Nanobody substitutions against ribosomal protein uL23

The target was large ribosomal subunit protein uL23 from the Microgenomates group, possibly a single domain of it.

Target sequence: MLLKAVITEKTMREAKDKRYTFAVTLASTKPEIKRLVENMFGVNVIKVQTLVMPGKSRRSRRMGAETRANDWKKAVVQINSKQSIDLWKKD

Starting nanobody, numbered sequentially: EVQLVESGGGLVQAGGSLRLSCAASGSISSIKSMGWYRQAPGKQRVVVASINSKGSTFYSNSVKGRFTISRDNAKNTVYLQMNSLKPEDTAVYYCWLYRRDANMYWGQGTQVTVSS

A model of the two together, with the target as the first chain:
């Protein structure tokens, strides 16, 4: 199962409210996302919201043809207010 | 710093088994979880299995029932027993470690190739 943090100014603001945003596999279910996030990060997940996001269109430099990235699933995970996940710090 | 060293990869026929190992060293206090990603050619890394500090496990649906993750706390080593291997399991397998101060680490990977 894909689990990739989505890091933007908006998602970093939402992280202050214990709401964390991930890109996940389209086939992922809310219970599966909850289990993985709880196991990996050691947190209690209160709520999982998912939305299928359209892939971005790109204009090809060759003949102006457009290409389209695959659709992806966005997961917003709310955790216990006394816990946190730090998704933007890298070594 | 944290260092992760994977081993146990190789070539195996479909239906066969392999056991991956990942030894952790360095600043490894307060580990919350360890686990395995895999990445097939041209695809994104996906979670395969995870084990937390309490011994609870997660398996992706594609490997559930075939793979077993375990941990030796004395050696700070995580294992992935891979049974009933399929050609679709061919990938580079990466060990990862998540610790309390929110650092995520992963190793350089070990190749697993399953021939039909």
């Amino acid at each position: 199962m894909l689990l990739k943090a989505v890091i933007t100014e908006k998602t970093m603001r939402e992280a202050k409210d214990k709401r964390y945003t991930f890109a996940v596999t389209l086939a992922s279910t809310k219970p599966e996302i909850k289990r993985l996030v709880e196991n990996m990060f050691g947190v209690n997940v209160i709520k999982v919201q998912t939305l299928v996001m359209p892939g971005k269109s790109r204009r090809s430099r060759r003949m102006g043809a457009e290409t389209r990235a695959n659709d992806w699933k966005k997961a917003v995970v709310q955790i216990n207010s006394k816990q946190s996940i730090d998704l933007w710090k890298k070594d | 710093e944290v260092q992760l060293v994977e081993s146990g990869g190789g070539l195996v026929q479909a239906g066969g088994s392999l056991r991956l190992s990942c030894a952790a060293s360095g600043s490894i206090s307060s580990i919350k979880s360890m686990g395995w990603y895999r990445q097939a050619p041209g695809k994104q890394r996906v979670v395969v299995a995870s084990i937390n500090s309490k011994g609870s496990t997660f398996y992706s649906n594609s490997v559930k029932g075939r793979f077993t993750i375990s941990r030796d706390n004395a050696k700070n080593t995580v294992y992935l027993q891979m049974n009933s291997l399929k050609p679709e399991d061919t990938a580079v397998y990466y060990c990862w470690l998540y610790r309390r101060d929110a650092n995520m680490y992963w190793g350089q990977g070990t190749q697993v190739t399953v021939s039909s």

All structures and outcomes here were computed, and none was tested experimentally.

The first mutant, p.Ser56Arg with p.Tyr98Phe, was predicted to weaken binding. The nanobody docked differently, and in its CDR2 loop Arg56 lost serine's backbone hydrogen bond to target Asn39. In CDR3, Phe98 kept tyrosine's contact with target Phe41 and added Ala5 and Leu87, without a net benefit.

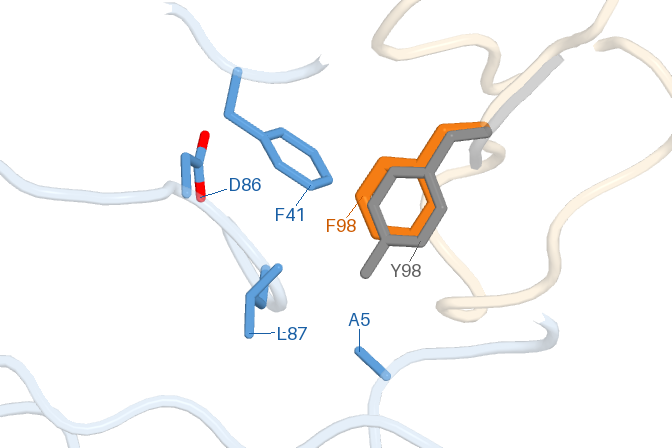
Substitution p.Tyr98Phe, old binder overlaid on the new pose, with the old side chain gray, the new orange and target Ala5, Phe41, Asp86 and Leu87 blue. These views use one predicted model apiece and draw its polar contacts as dashes; a bond that most other predictions lack is treated as absent in the text.

Combining p.Ser53Asn and p.Phe58Trp in CDR2 improved predicted binding. Position 53 had no stable target contact before or after. Trp58 lay against target Met1, Arg35, Leu36 and Asn39, like phenylalanine, though without its Glu32 contact. The larger ring may have covered this largely helical surface better, but neither substitution was tested alone. This mutant became the current lead.

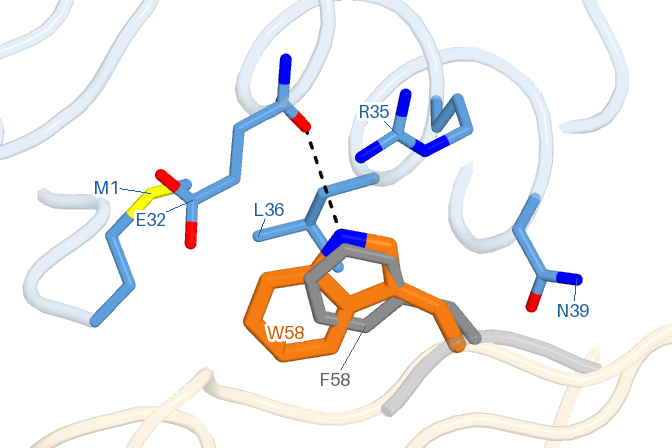
Substitution p.Phe58Trp beside target Met1, Glu32, Arg35, Leu36 and Asn39.

With p.Asn52Gly and p.Asn103Val, predicted binding was essentially unchanged. Binder position 52 traded packing against target Asn39 for a backbone hydrogen bond, and Ser56 gained a bond to the same residue. In CDR3, Asn103 had grazed target Lys90, whereas valine rested on Trp88 and Lys89. These new contacts brought no clear advantage, so the current lead stayed.

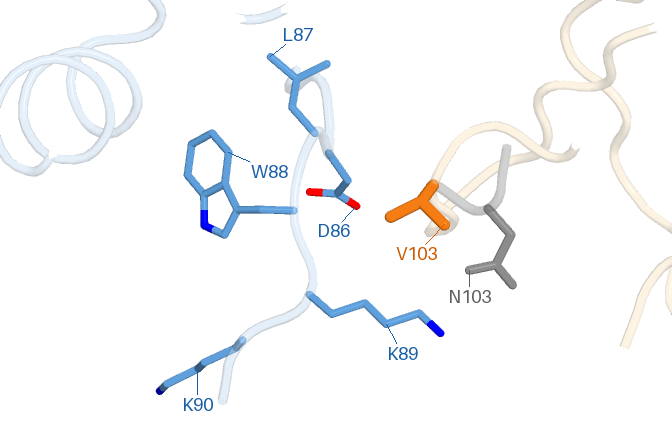
Substitution p.Asn103Val near target Asp86 through Lys90.

The pair p.Ile51Leu and p.Tyr98Phe underperformed by a wide margin in silico. Leu51 lost isoleucine's faint contact with target Asn39, while Phe98 again reached beyond target Phe41 to Ala5 and Leu87 in a different pose. Removing tyrosine's hydroxyl may have let the ring favor another hydrophobic patch.

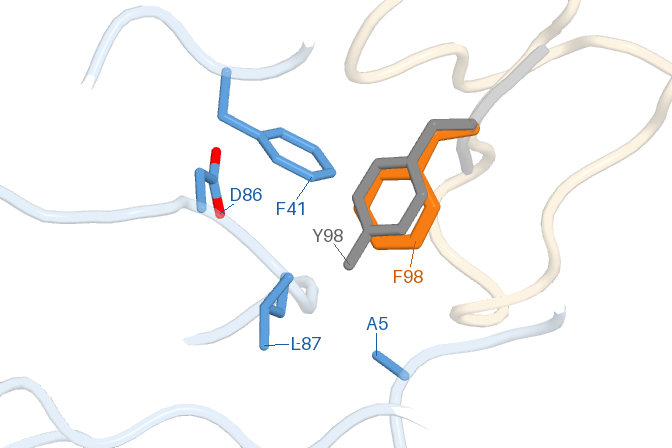
Substitution p.Tyr98Phe near target Ala5, Phe41, Asp86 and Leu87, old binder overlaid on the new pose.

Together, p.Ser33Gly, p.Tyr98Gly and p.Asn103Tyr were predicted to diminish binding sharply. No reliable pose emerged, so only the old contacts could be read. Ser33 in CDR1 had touched target Met40 and hydrogen-bonded to its backbone, Tyr98 had covered target Phe41, and Asn103 had been peripheral. The glycines removed both contacting side chains, a plausible cause.

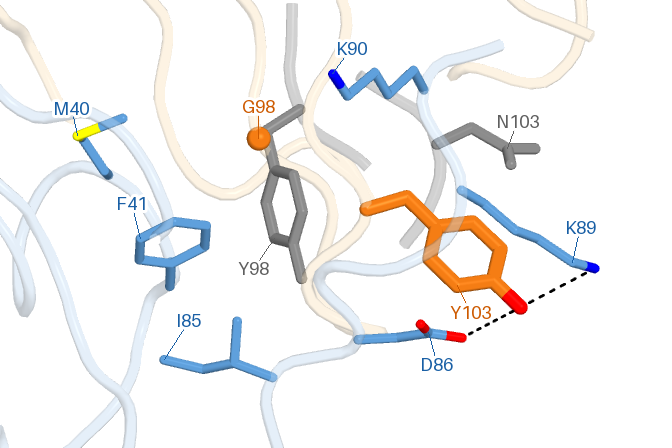
Substitutions p.Asn103Tyr and p.Tyr98Gly with target Met40, Phe41, Ile85, Asp86, Lys89 and Lys90.

Predicted binding fell steeply with p.Ser33Leu and p.Ser56Arg, and the binder's placement became uncertain. These serines had bonded to target Met40 and Asn39, respectively. Leucine, like glycine, lacks a hydroxyl, which suggested that position 33 benefited from one.

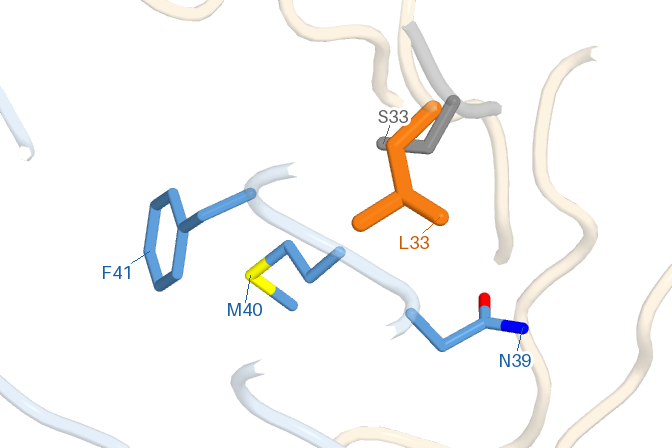
Substitution p.Ser33Leu near target Asn39, Met40 and Phe41, overlaid on the earlier pose.

The mutant carrying p.Trp58Arg and p.Ala102Val was predicted to weaken binding greatly and yielded no dependable complex. Binder Ala102 had only brushed target Asp86, but Trp58 had made broad contact. Arginine there would replace an aromatic face with a positive charge beside target Arg35, probably a poor exchange.

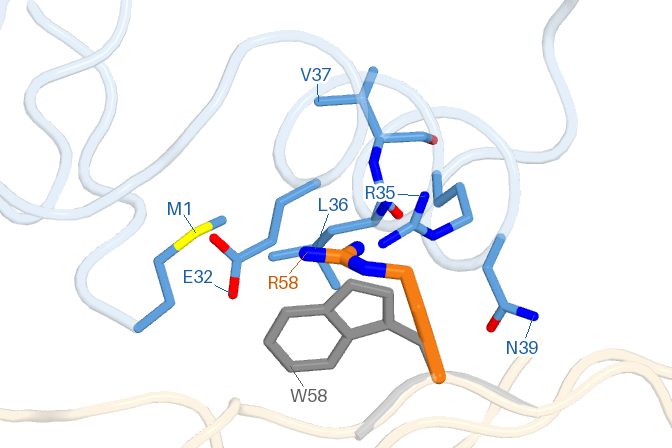
Substitution p.Trp58Arg near target Met1, Glu32, Arg35, Leu36 and Asn39, overlaid on the earlier pose.

Pairing p.Ser33Leu with p.Tyr98Arg also left predicted binding much reduced, with docking unresolved. The binder gave up the hydroxyl facing target Met40 and the ring against target Phe41, a nonpolar partner that would seem ill suited to arginine.

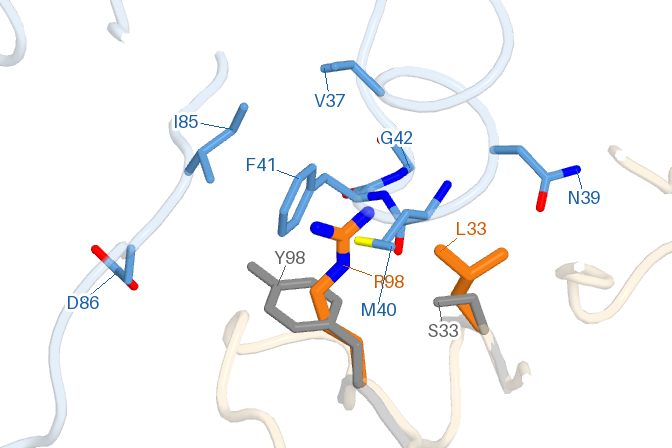
Substitutions p.Tyr98Arg and p.Ser33Leu around target Met40 and Phe41, overlaid on the earlier pose.

The combination of p.Ser50Lys, p.Ile51Pro and p.Tyr98Leu heavily underperformed in silico and had no trustworthy pose. In CDR2, Ser50 had hydrogen-bonded to target Asn39, and Ile51 had skimmed it. Lysine may have been too long, proline may have distorted the strand, and leucine offered target Phe41 no ring.

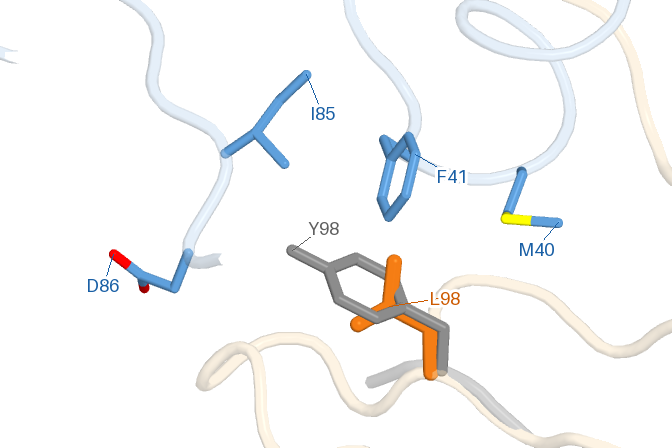
Substitution p.Tyr98Leu near target Met40, Phe41, Ile85 and Asp86, overlaid on the earlier pose.

For p.Ser50Pro with p.Tyr98Phe, predicted binding was again greatly reduced, and the binder could not be placed with confidence. Phenylalanine retained a ring for target Phe41, but proline's side chain could not reproduce serine's hydrogen bond to target Asn39.

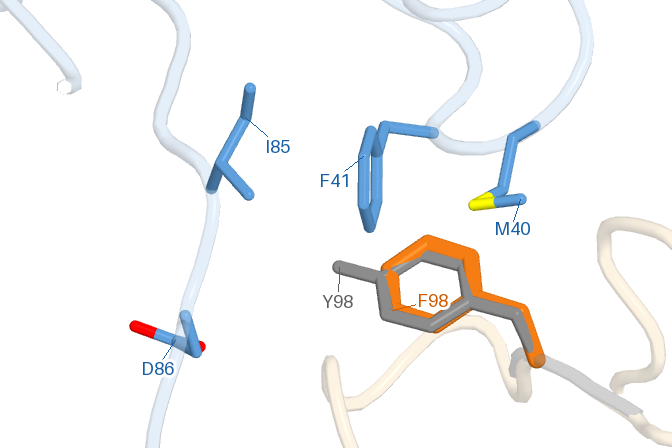
Substitution p.Tyr98Phe near target Met40, Phe41, Ile85 and Asp86, overlaid on the earlier pose.

Introducing p.Ser56Glu, p.Arg100Ser and p.Ala102Gly was predicted to boost binding. Glu56 preserved the backbone hydrogen bond to target Asn39. In CDR3, position 100 still had no lasting contact, and position 102 still just grazed target Asp86. These contacts did not explain the gain, although a more negative binder might suit a target rich in lysine and arginine. All three substitutions were carried into the current lead.

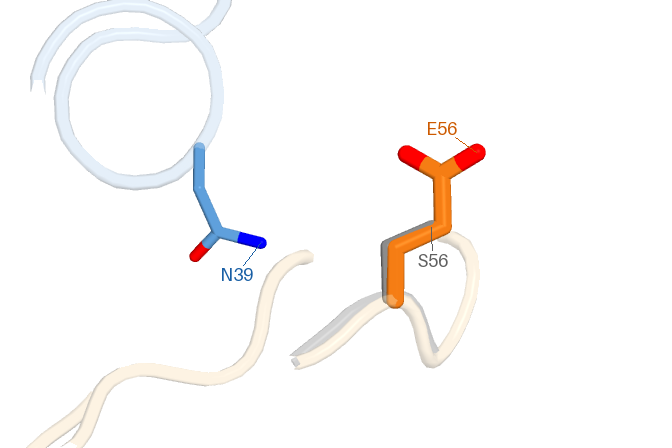
Substitution p.Ser56Glu beside target Asn39.

The substitutions p.Ser50Tyr and p.Glu56Phe were predicted to weaken binding severely, leaving no credible pose. Both original residues had hydrogen-bonded to target Asn39, and bulky rings may have crowded this polar spot.

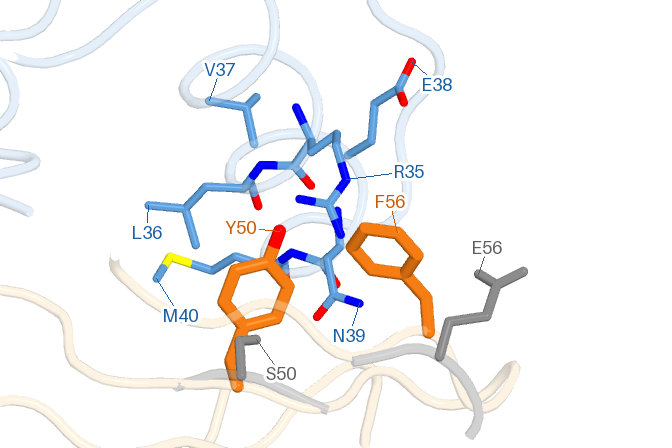
Substitutions p.Ser50Tyr and p.Glu56Phe near target Arg35 through Met40, overlaid on the earlier pose.

A mutant with p.Ser50Thr and p.Tyr98Ile showed a large drop in predicted binding. Threonine kept the bond to target Asn39, Ile98 touched target Met40 as well as Phe41, and binder Lys32 settled against Phe41. However, framework Val47 lost target Met40, and Trp58 lost the packing and hydrogen bond it made with target Glu32 in the current lead. The branched side chains may have nudged the interface out of register.

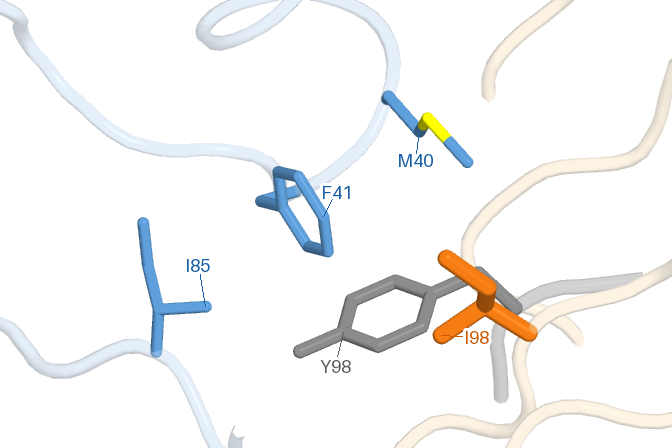
Substitution p.Tyr98Ile beside target Met40, Phe41 and Ile85.

Next, p.Lys32Arg with p.Ser50Pro underperformed in silico. In CDR1, Lys32 had lightly touched target Phe41 and Gly42, whereas arginine hydrogen-bonded to the Phe41 backbone. Pro50 rested against target Leu36 and Asn39 but lost serine's hydrogen bond. Binder Val47 also left target Met40, and Trp58 left target Glu32 and Asn39, losses that apparently outweighed the gains.

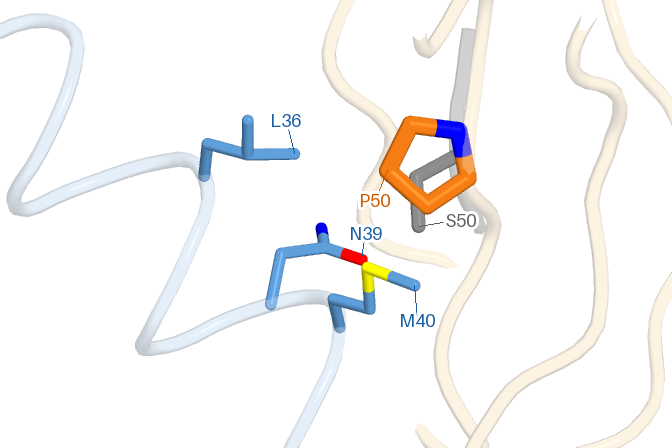
Substitution p.Ser50Pro beside target Leu36, Asn39 and Met40.

Binding was predicted to diminish markedly with p.Lys32Trp and p.Trp58Ala, and no convincing complex formed. Binder Lys32 had been marginal, so the likelier cause was alanine's inability to span the surface from target Met1 to Asn39 that tryptophan had covered.

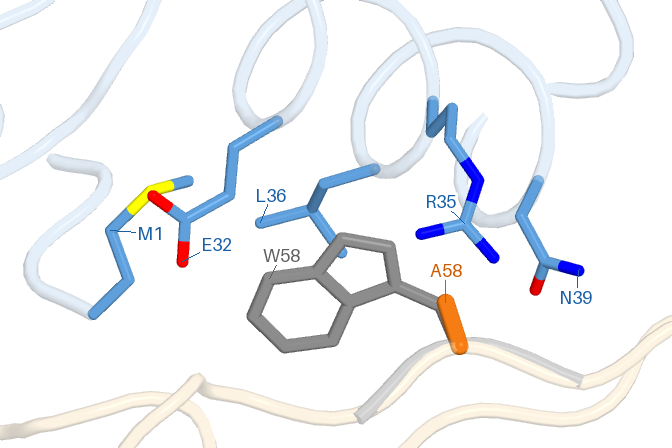
Substitution p.Trp58Ala near target Met1, Glu32, Arg35, Leu36 and Asn39, overlaid on the earlier pose.

The triple mutant p.Ser50Leu, p.Trp58Arg and p.Tyr98Gln had far weaker predicted binding and an undetermined pose. It removed the hydroxyl bonded to target Asn39 and the rings against target Leu36 and Phe41, so the loss could not be assigned to one substitution.

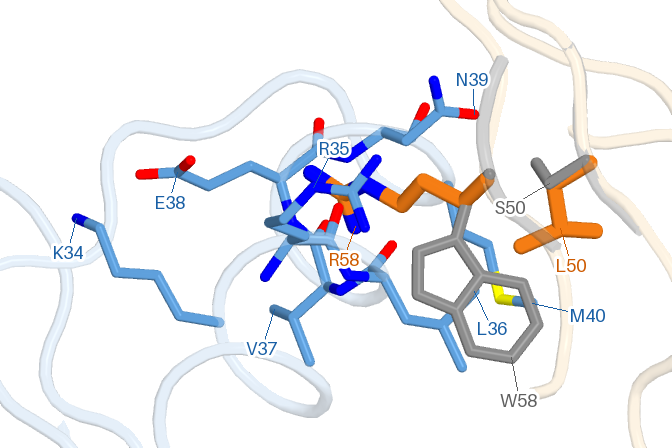
Substitutions p.Trp58Arg and p.Ser50Leu near target Lys34 through Met40, overlaid on the earlier pose.

With p.Thr57Ile and p.Tyr98Phe, predicted binding was strongly reduced. In CDR2, isoleucine lost threonine's light contacts with target Arg35 and Asn39. Phe98 added target Leu87 to its Phe41 contact as the pose shifted, again hinting that tyrosine's hydroxyl helped maintain the original arrangement.

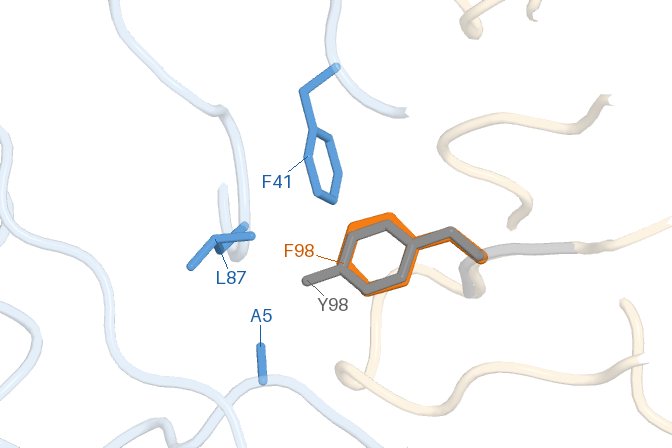
Substitution p.Tyr98Phe near target Ala5, Phe41 and Leu87, old binder overlaid on the new pose.

The best design overall carried p.Ser53Asn, p.Ser56Glu, p.Phe58Trp, p.Arg100Ser and p.Ala102Gly. It far outperformed the starting nanobody in silico, with a confidently modelled interface.

Final sequence: EVQLVESGGGLVQAGGSLRLSCAASGSISSIKSMGWYRQAPGKQRVVVASINNKGETWYSNSVKGRFTISRDNAKNTVYLQMNSLKPEDTAVYYCWLYRSDGNMYWGQGTQVTVSS

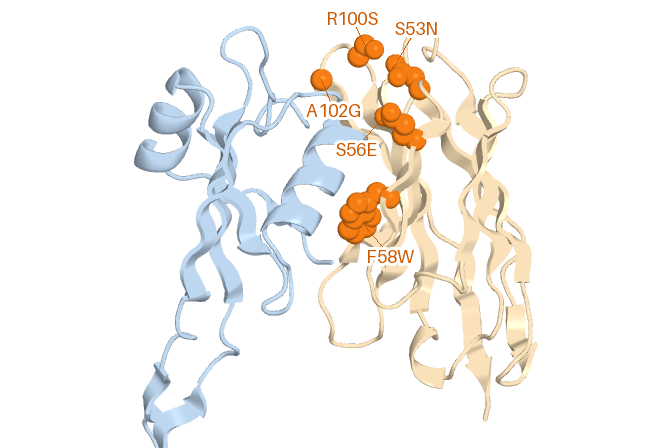
The final complex, target pale blue and binder pale orange, with side chains that differ from the start as orange spheres.

The predictions favored a binder gripping the target's helical stretch from Glu32 to Phe41 and its N-terminus. Framework Gln44, Val46 and Val47 held target Met1 and Leu2, Trp96 and Met104 packed against target Met40, and the Asp101 backbone bonded to target Lys89. None of these binder positions was varied.

Among those that were, the predictions favored a large aromatic at 58, over target Arg35 and Leu36, and tyrosine at 98, against target Phe41. Small hydroxyl-bearing serines suited 33 and 50, bonding to the target's Met40 backbone and Asn39. Position 56 bonded to Asn39 through its backbone, and the best design had glutamate there amid a lower overall positive charge.

The predictions disfavored mutants with arginine or phenylalanine at 56, arginine or alanine at 58, or any tested replacement at 33, 50 or 98, even a conservative one. Because substitutions always came in groups, these preferences remained inferences. Extra contacts generally did not help when the pose moved or the bonds around target Asn39 were lost.